Our target is a transcriptional regulator of the Lrp/AsnC family, from the Terrabacteria group. The site we care about spans a helix and the neighbouring strands and loops, mixing hydrophobic side chains with charges and exposed backbone.

Here is the target: MGTRAYFLVNVVDEVNQQEFVRILRELEEMLEVDFVDPVVGEWDMVVMIEAPITVEAVARKIKEQAWVKELTTLKIVSLFERHRASKKELLAALQHKGE

And here is our starting design, an 80-residue minibinder: EEELERIVELLGEIRERYPGDPEAIRSVYLAATEALEHRGLLDELFDHVRSAKSVRQLKRIAAVYYYRAQRLQEARAAAQ

Co-folded model of the target and the binder:
């Protein structure tokens, strides 16, 4: 059974544009990673994962990369079977749908 | 064209805001030219670059839109 989580990730300041794109693509290739969304704000990206064993093991695997400045885990408590982290989709699901 | 003029204007604004950082200009230029055929993406880039509060944030914005433009191009190619 896979546990789902979002990782909020900042990369080290030395990462340039081309390296940032390479990082995003490398994360997308990981089996545990459902998607990677680069974002604008205090965080550089959101990584959505389905962990085959533990979320912590996947977090450790990513944190070992030299380009990781910080990583924070948000374990998903989903009332719906969503596979993507989307505030719009979550808000739409919580708004009155006539269920 | 009209979009190229908008990009040149934006790059001028960046040079004024961060006059000692040629990488800031280069990063936005690369993202804008990559997004040129994606009007909605280009508009978002323009808005976020204008709103950036630091050169670090501006460079990250440029990287985000460079990546998004590449992904849209790949999706378009795969659908054909």
């Amino acid at each position: 059974m896979g546990t789902r989580a979002y990782f909020l990730v900042n990369v080290v300041d030395e990462v340039n544009q081309q390296e940032f794109v390479r990082i995003l693509r490398e994360l997308e290739e990981m089996l545990e990673v459902d998607f990677v969304d680069p974002v604008v704000g205090e965080w550089d990206m959101v990584v959505m994962i389905e962990a085959p064993i533990t979320v912590e093991a996947v977090a450790r695997k990513i944190k070992e990369q030299a380009w990781v400045k910080e990583l924070t885990t948000l374990k998903i408590v989903s009332l719906f079977e969503r596979h993507r982290a989307s505030k719009k989709e979550l808000l739409a699901a919580l708004q009155h749908k006539g269920e | 064209e009209e979009e190229l003029e908008r990009i040149v204007e934006l790059l001028g604004e960046i040079r004024e805001r961060y006059p000692g950082d040629p990488e800031a200009i280069r990063s936005v230029y690369l993202a804008a030219t990559e997004a040129l055929e994606h009007r909605g993406l280009l508009d978002e880039l323009f808005d976020h670059v204008r709103s950036a509060k630091s050169v670090r944030q501006l460079k990250r914005i440029a990287a985000v839109y460079y990546y998004r433009a590449q992904r849209l191009q790949e999706a378009r190619a795969a659908a054909q």

The binder's fourth helix does most of the touching. It meets the target's helix between Q17 and E28, and the target's strand-and-loop stretch from P38 to D44. Every structure and outcome I describe is computed rather than measured. Each variant is made from, and compared with, the best design so far, which I call the baseline.

## R60M and A63Y

The R60M, A63Y variant shows essentially unchanged predicted binding. Methionine keeps the packing on the target's F20, but gives up arginine's salt bridge to D44 and hydrogen bond to the V15 backbone. Where alanine touches target Q17 and F20, tyrosine lies on Q17, Q18 and V21. The pose shifts too, so gains and losses may cancel. We keep the starting design.

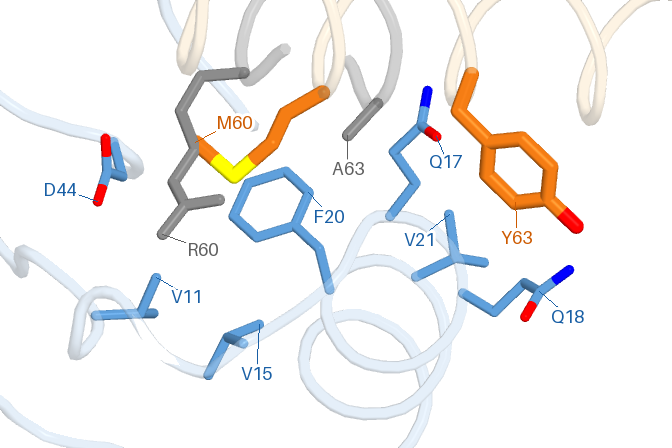
R60M and A63Y near target Q17, F20 and D44, with old side chains gray, new ones orange and target residues blue. Throughout, dashed lines are the polar contacts of just the one model drawn; the text goes by what most predictions agree on, which may be fewer bonds.

## S27D and Y67L

Binding-wise, the S27D, Y67L variant is predicted to be impaired. In the baseline, the binder's S27 backbone hydrogen-bonds to target Q17, while its Y67 covers target V21, L24 and P38 and hydrogen-bonds to E28. Leucine cannot make that last bond, but the variant has no reliable placement, so I can't assign blame.

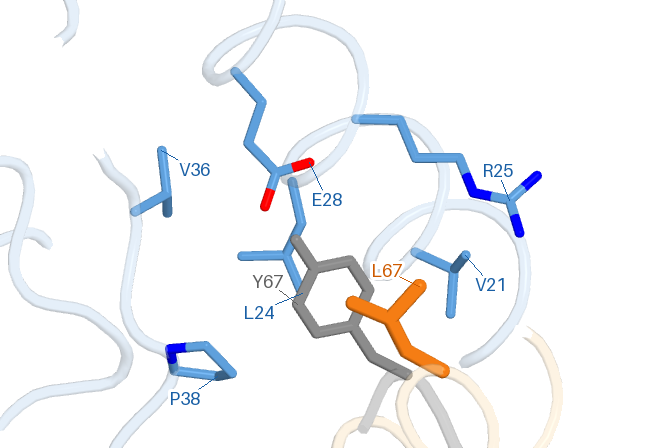
Y67L among target V21, L24, E28 and P38.

## R56F and Q57R

The sequence containing R56F and Q57R is modelled to bind about as tightly as before. Position 56 trades salt bridges with target D13 and D44 for packing on D13. The new arginine next door takes over D44 and bonds to the target's G41 backbone, which may compensate. The baseline stays.

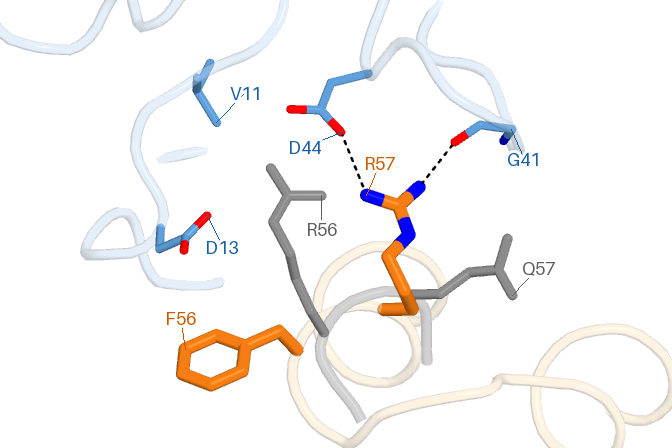
R56F and Q57R beside target D13, G41 and D44.

## H38D and Q70E

If I had to sum up the prediction for H38D with Q70E in a word, it'd be neutral. Binder position 38 sits in a loop with no lasting target contact. At 70, a hydrogen bond to target R25 becomes a salt bridge, often a small gain where water competes. Neither change is kept.

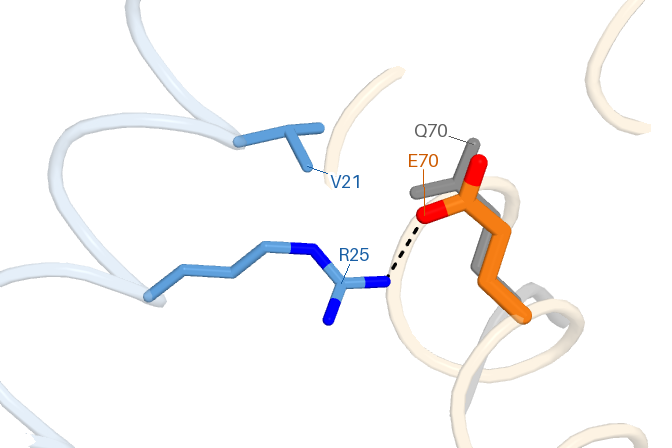
Q70E with target V21 and R25.

## A63Y and V64I

The A63Y, V64I variant is expected to leave this binder far better able to bind. Tyrosine retains alanine's contacts with target Q17 and F20 and adds N16, while isoleucine extends valine's reach from target P38 to V39. The binder's L30 also settles on target Q17, though a salt bridge to target D13 and some packing on V40 go.

The larger side chains probably fill the middle of the interface better. Remember that A63Y only ties when paired with R60M, so the credit here goes to the pair. This is our new baseline.

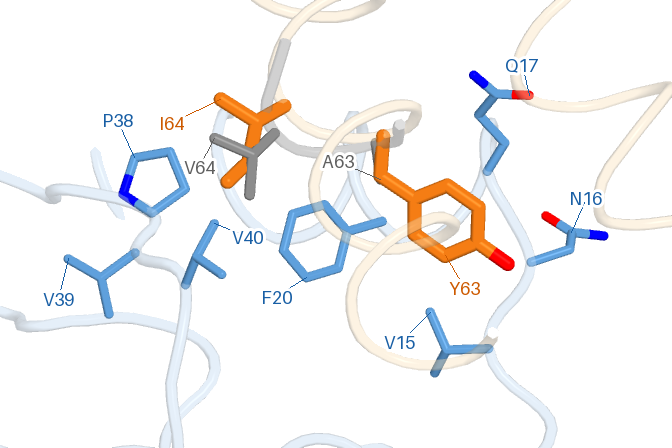
A63Y and V64I against target N16, Q17, F20, P38 and V39.

## A31Q and R71N

The A31Q, R71N variant is one to drop, with far worse predicted binding. No dependable complex emerges, so we reason from the baseline. Asparagine would forfeit the salt bridge from binder R71 to target E28, and glutamine may crowd a spot on the binder's second helix where alanine just grazes target Q17.

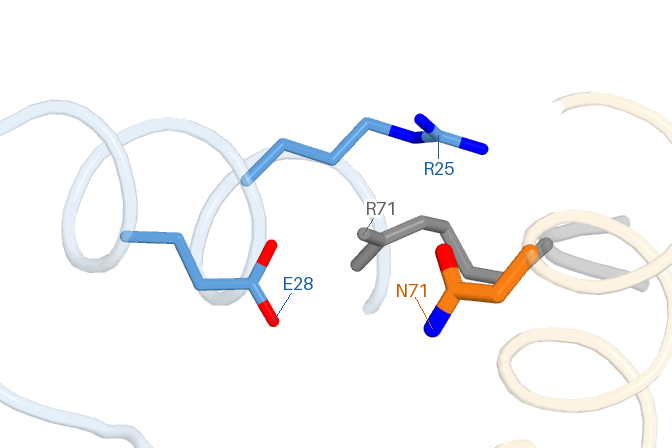
R71N, laid onto the baseline's pose, near target R25 and E28.

## Y63S and R71Y

The Y63S, R71Y variant shows much poorer computed binding, and its position on the target is uncertain. Serine is probably too small to replace the ring on target N16, Q17 and F20, and tyrosine at 71 has no charge to offer target E28. Either loss could matter.

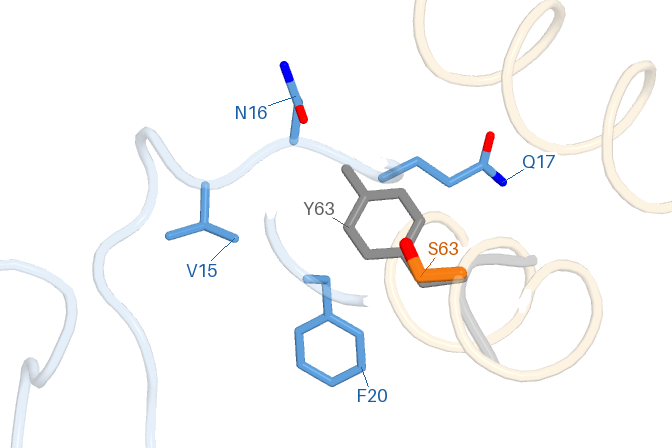
Y63S beside target N16, Q17 and F20.

## S27Q and Y67W

In predicted binding, the S27Q, Y67W variant is badly impaired. Tryptophan is bulkier than tyrosine and lacks the hydroxyl that bonds to target E28. It may fit poorly, but there is no trustworthy pose to check, and once again binder position 27, beside target Q17, changes along with it.

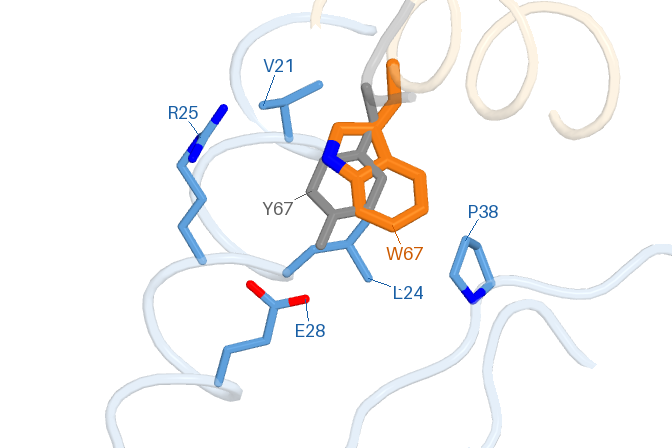
Y67W among target V21, L24, R25 and E28.

## Y63M and Q70D

The sequence containing Y63M and Q70D is predicted to bind far more loosely, and it cannot be placed with confidence. Flexible methionine may be a poor substitute for a flat ring on target N16, Q17 and F20. Aspartate also replaces the glutamine that bonds to target R25, so the cause stays open.

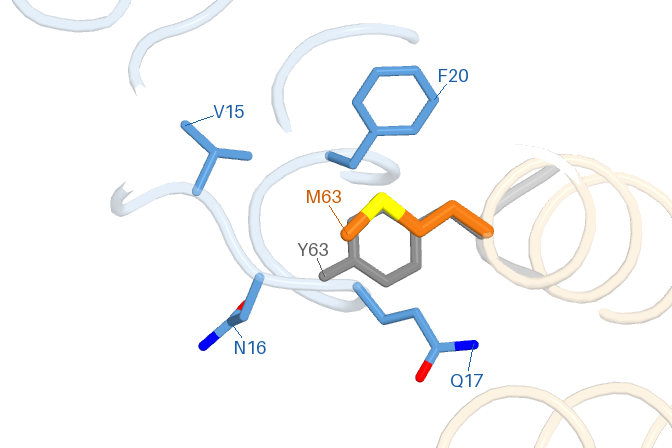
Y63M next to target N16, Q17 and F20.

## Y66N and Q70A

My one word for the prediction on Y66N with Q70A is worse. Tyrosine at 66 rests on target Q17 and V21, whereas asparagine holds only Q17, albeit with a hydrogen bond. Alanine at 70 lets go of target R25, and the binder's S27 and L30 lose target Q17. Thinner coverage of the target's helix plausibly explains it, and the baseline stands.

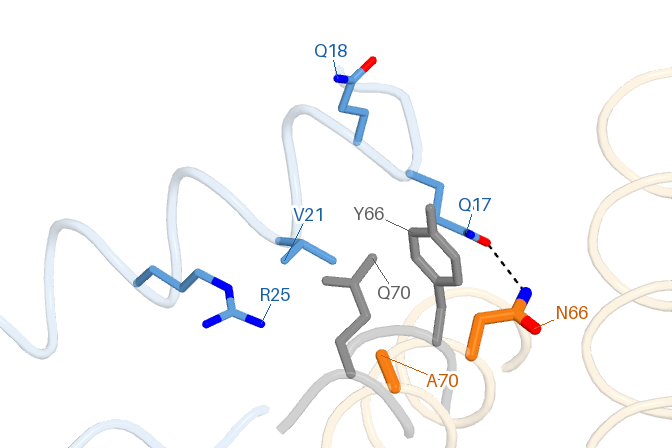
Y66N and Q70A along target Q17, V21 and R25.

## Q57E and R60Q

The Q57E, R60Q variant is expected to make the binder much better at binding. Position 57 packs on target V40 either way. At 60, arginine's salt bridge to target D44 gives way to a glutamine that lies on V40 and hydrogen-bonds to D44 and the backbone of G41 and W43. The binder's R56 also gains bonds to target N10 and the backbone of G41 and E42.

An amide both donates and accepts hydrogen bonds, which may suit this loop, although the two changes aren't tested apart. Both join the baseline.

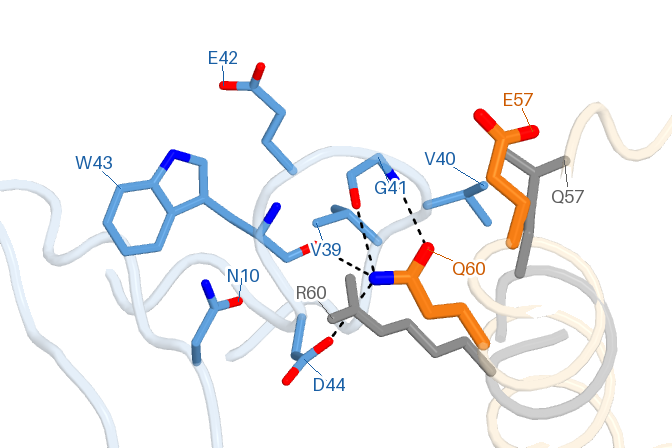
Q57E and R60Q at target V40, G41, W43 and D44.

## P22V and R56H

For P22V with R56H, the prediction is no real gain, no real loss. Binder position 22 makes no steady contact. Histidine at 56 merely brushes target G41 and D44, giving up arginine's hydrogen bonds and salt bridge. The contacts don't explain this tie, which suggests those bonds are dispensable. We keep the baseline.

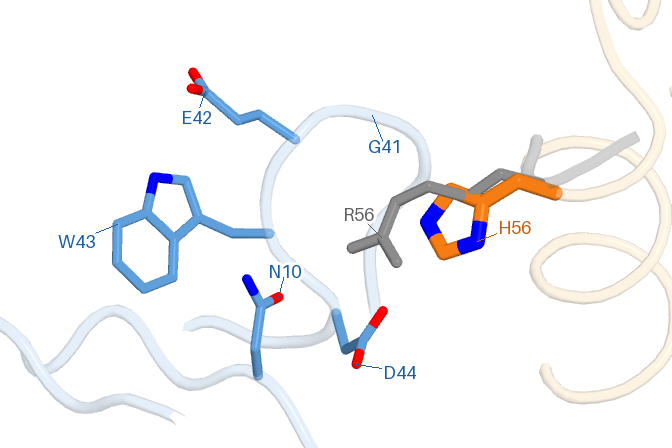
R56H near target N10, G41, E42 and D44.

## Q60F and Q70D

The Q60F, Q70D variant shows far poorer modelled binding. Phenylalanine packs against target V11, F20 and D44, but its ring cannot make glutamine's hydrogen bonds. Aspartate at 70 turns a glancing contact with target R25 into a salt bridge. I suspect the lost bonds to the loop outweigh these additions.

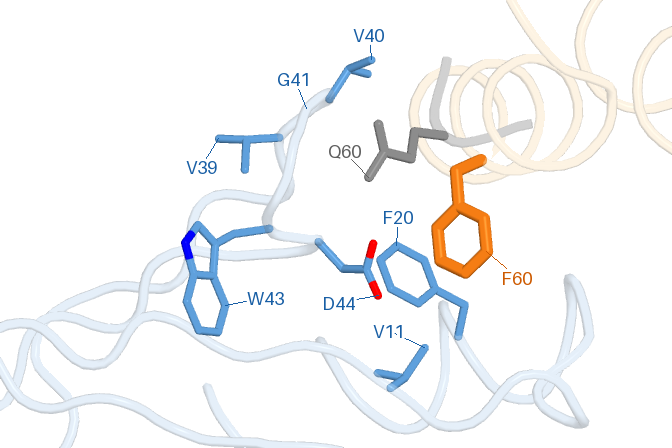
Q60F among target V11, F20, G41 and D44.

## D21N and E34A

As for binding, the D21N, E34A variant is predicted to be about unchanged. These positions, in a binder loop and its second helix, have no lasting contact with the target before or after. Neither change is carried forward.

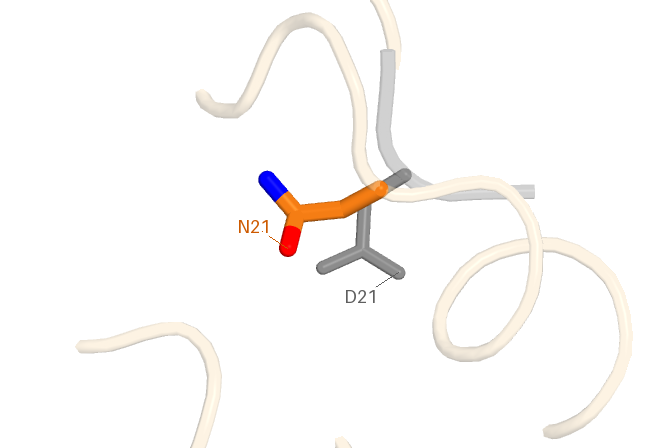
D21N, with no target residue close enough to draw.

## Q60V and I61A

The sequence containing Q60V and I61A is computed to bind much more loosely. Valine only skims target V39 and D44, and glutamine's hydrogen bonds are gone. Position 61 hardly reaches target V40 in either form, so I lean toward 60 as the cause, though alanine could also loosen the binder's own packing.

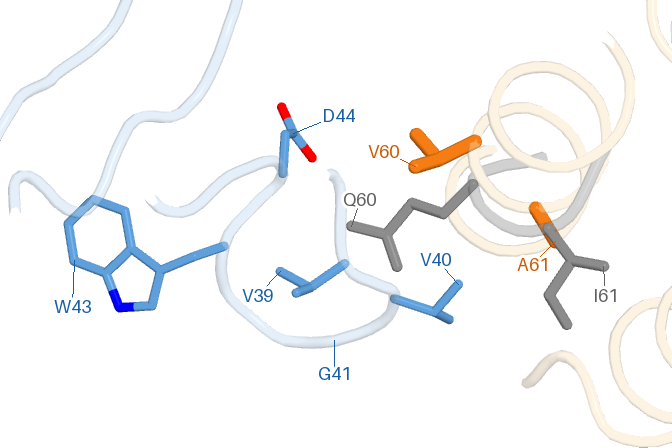
Q60V and I61A by target V39, V40 and D44.

## Q60R and I64T

Summing up Q60R with I64T takes two words: far worse, as predicted binding goes. Arginine regains its salt bridge to target D44 and touches F20, but loses glutamine's bonds to the loop backbone. Threonine, smaller and more polar than isoleucine, keeps target P38 and loses V39. Each undoes part of an earlier gain, so both may contribute.

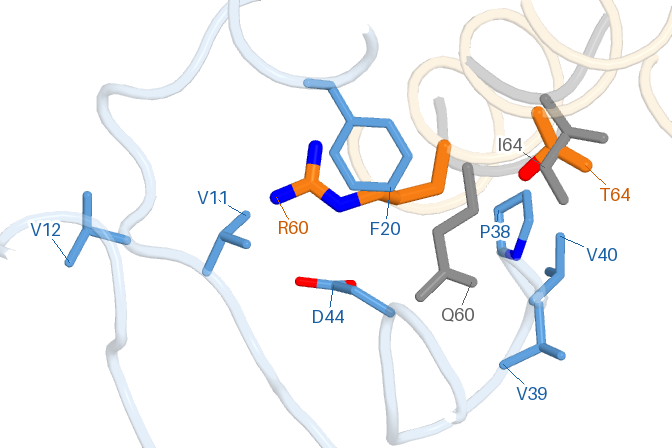
Q60R and I64T with target F20, P38, V39 and D44.

## L30K and A31I

The L30K, A31I variant is expected to leave the binder far less able to bind. Lysine still rests on target Q17, as leucine does, but isoleucine loses alanine's faint touch there. The backbones of binder S27 and A62 both lose their hydrogen bonds to Q17, suggesting that the niche for this target side chain is disturbed.

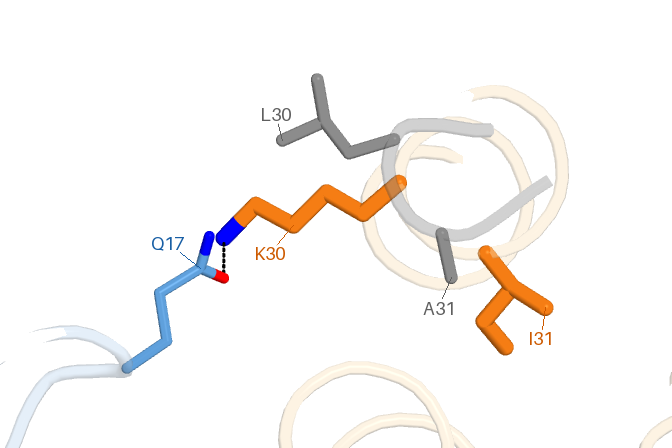
L30K and A31I around target Q17, with the old binder laid onto the new pose.

## The design and its target

The best design overall carries Q57E, R60Q, A63Y and V64I. It is predicted to bind far better than the start, with a confidently modelled interface.

Here is its sequence: EEELERIVELLGEIRERYPGDPEAIRSVYLAATEALEHRGLLDELFDHVRSAKSVRELKQIAYIYYYRAQRLQEARAAAQ

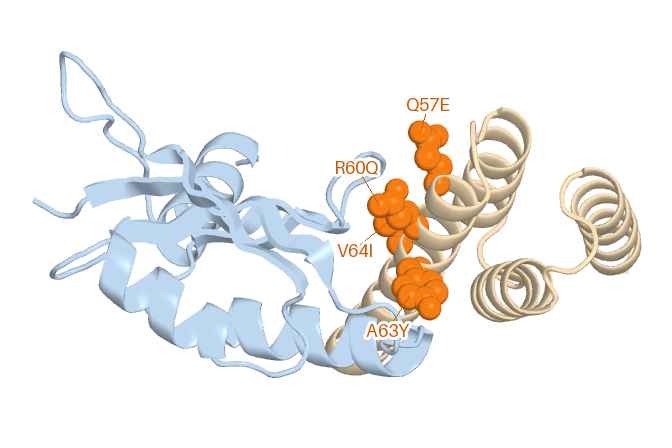
The whole final complex, with the target pale blue, the binder pale orange and side chains that differ from the start as orange spheres.

So what does this target want? The changes come in pairs, so any single preference is an inference. At the target's V40 to D44 stretch, the predictions favor a binder glutamine at 60 that bonds to backbone, accompanied by glutamate at 57. In the middle, they favor tyrosine at 63 against target N16, Q17 and F20, and hydrophobic isoleucine at 64 on target P38 and V39.

Along the target's helix, the favored design keeps tyrosines at 66 and 67 over target V21, with binder R71 opposite target E28 and binder E74 opposite target R25. It also holds target Q17 between its second and fourth helices, with L30 and a small A31 nearby.

Binder position 56 seems tolerant despite its many contacts, and the changes away from the interface bring no evident gain. What the predictions advise against is trading glutamine 60 for a hydrophobic or positive side chain, replacing the interface tyrosines, removing the charge at 71, or crowding the space around the target's Q17.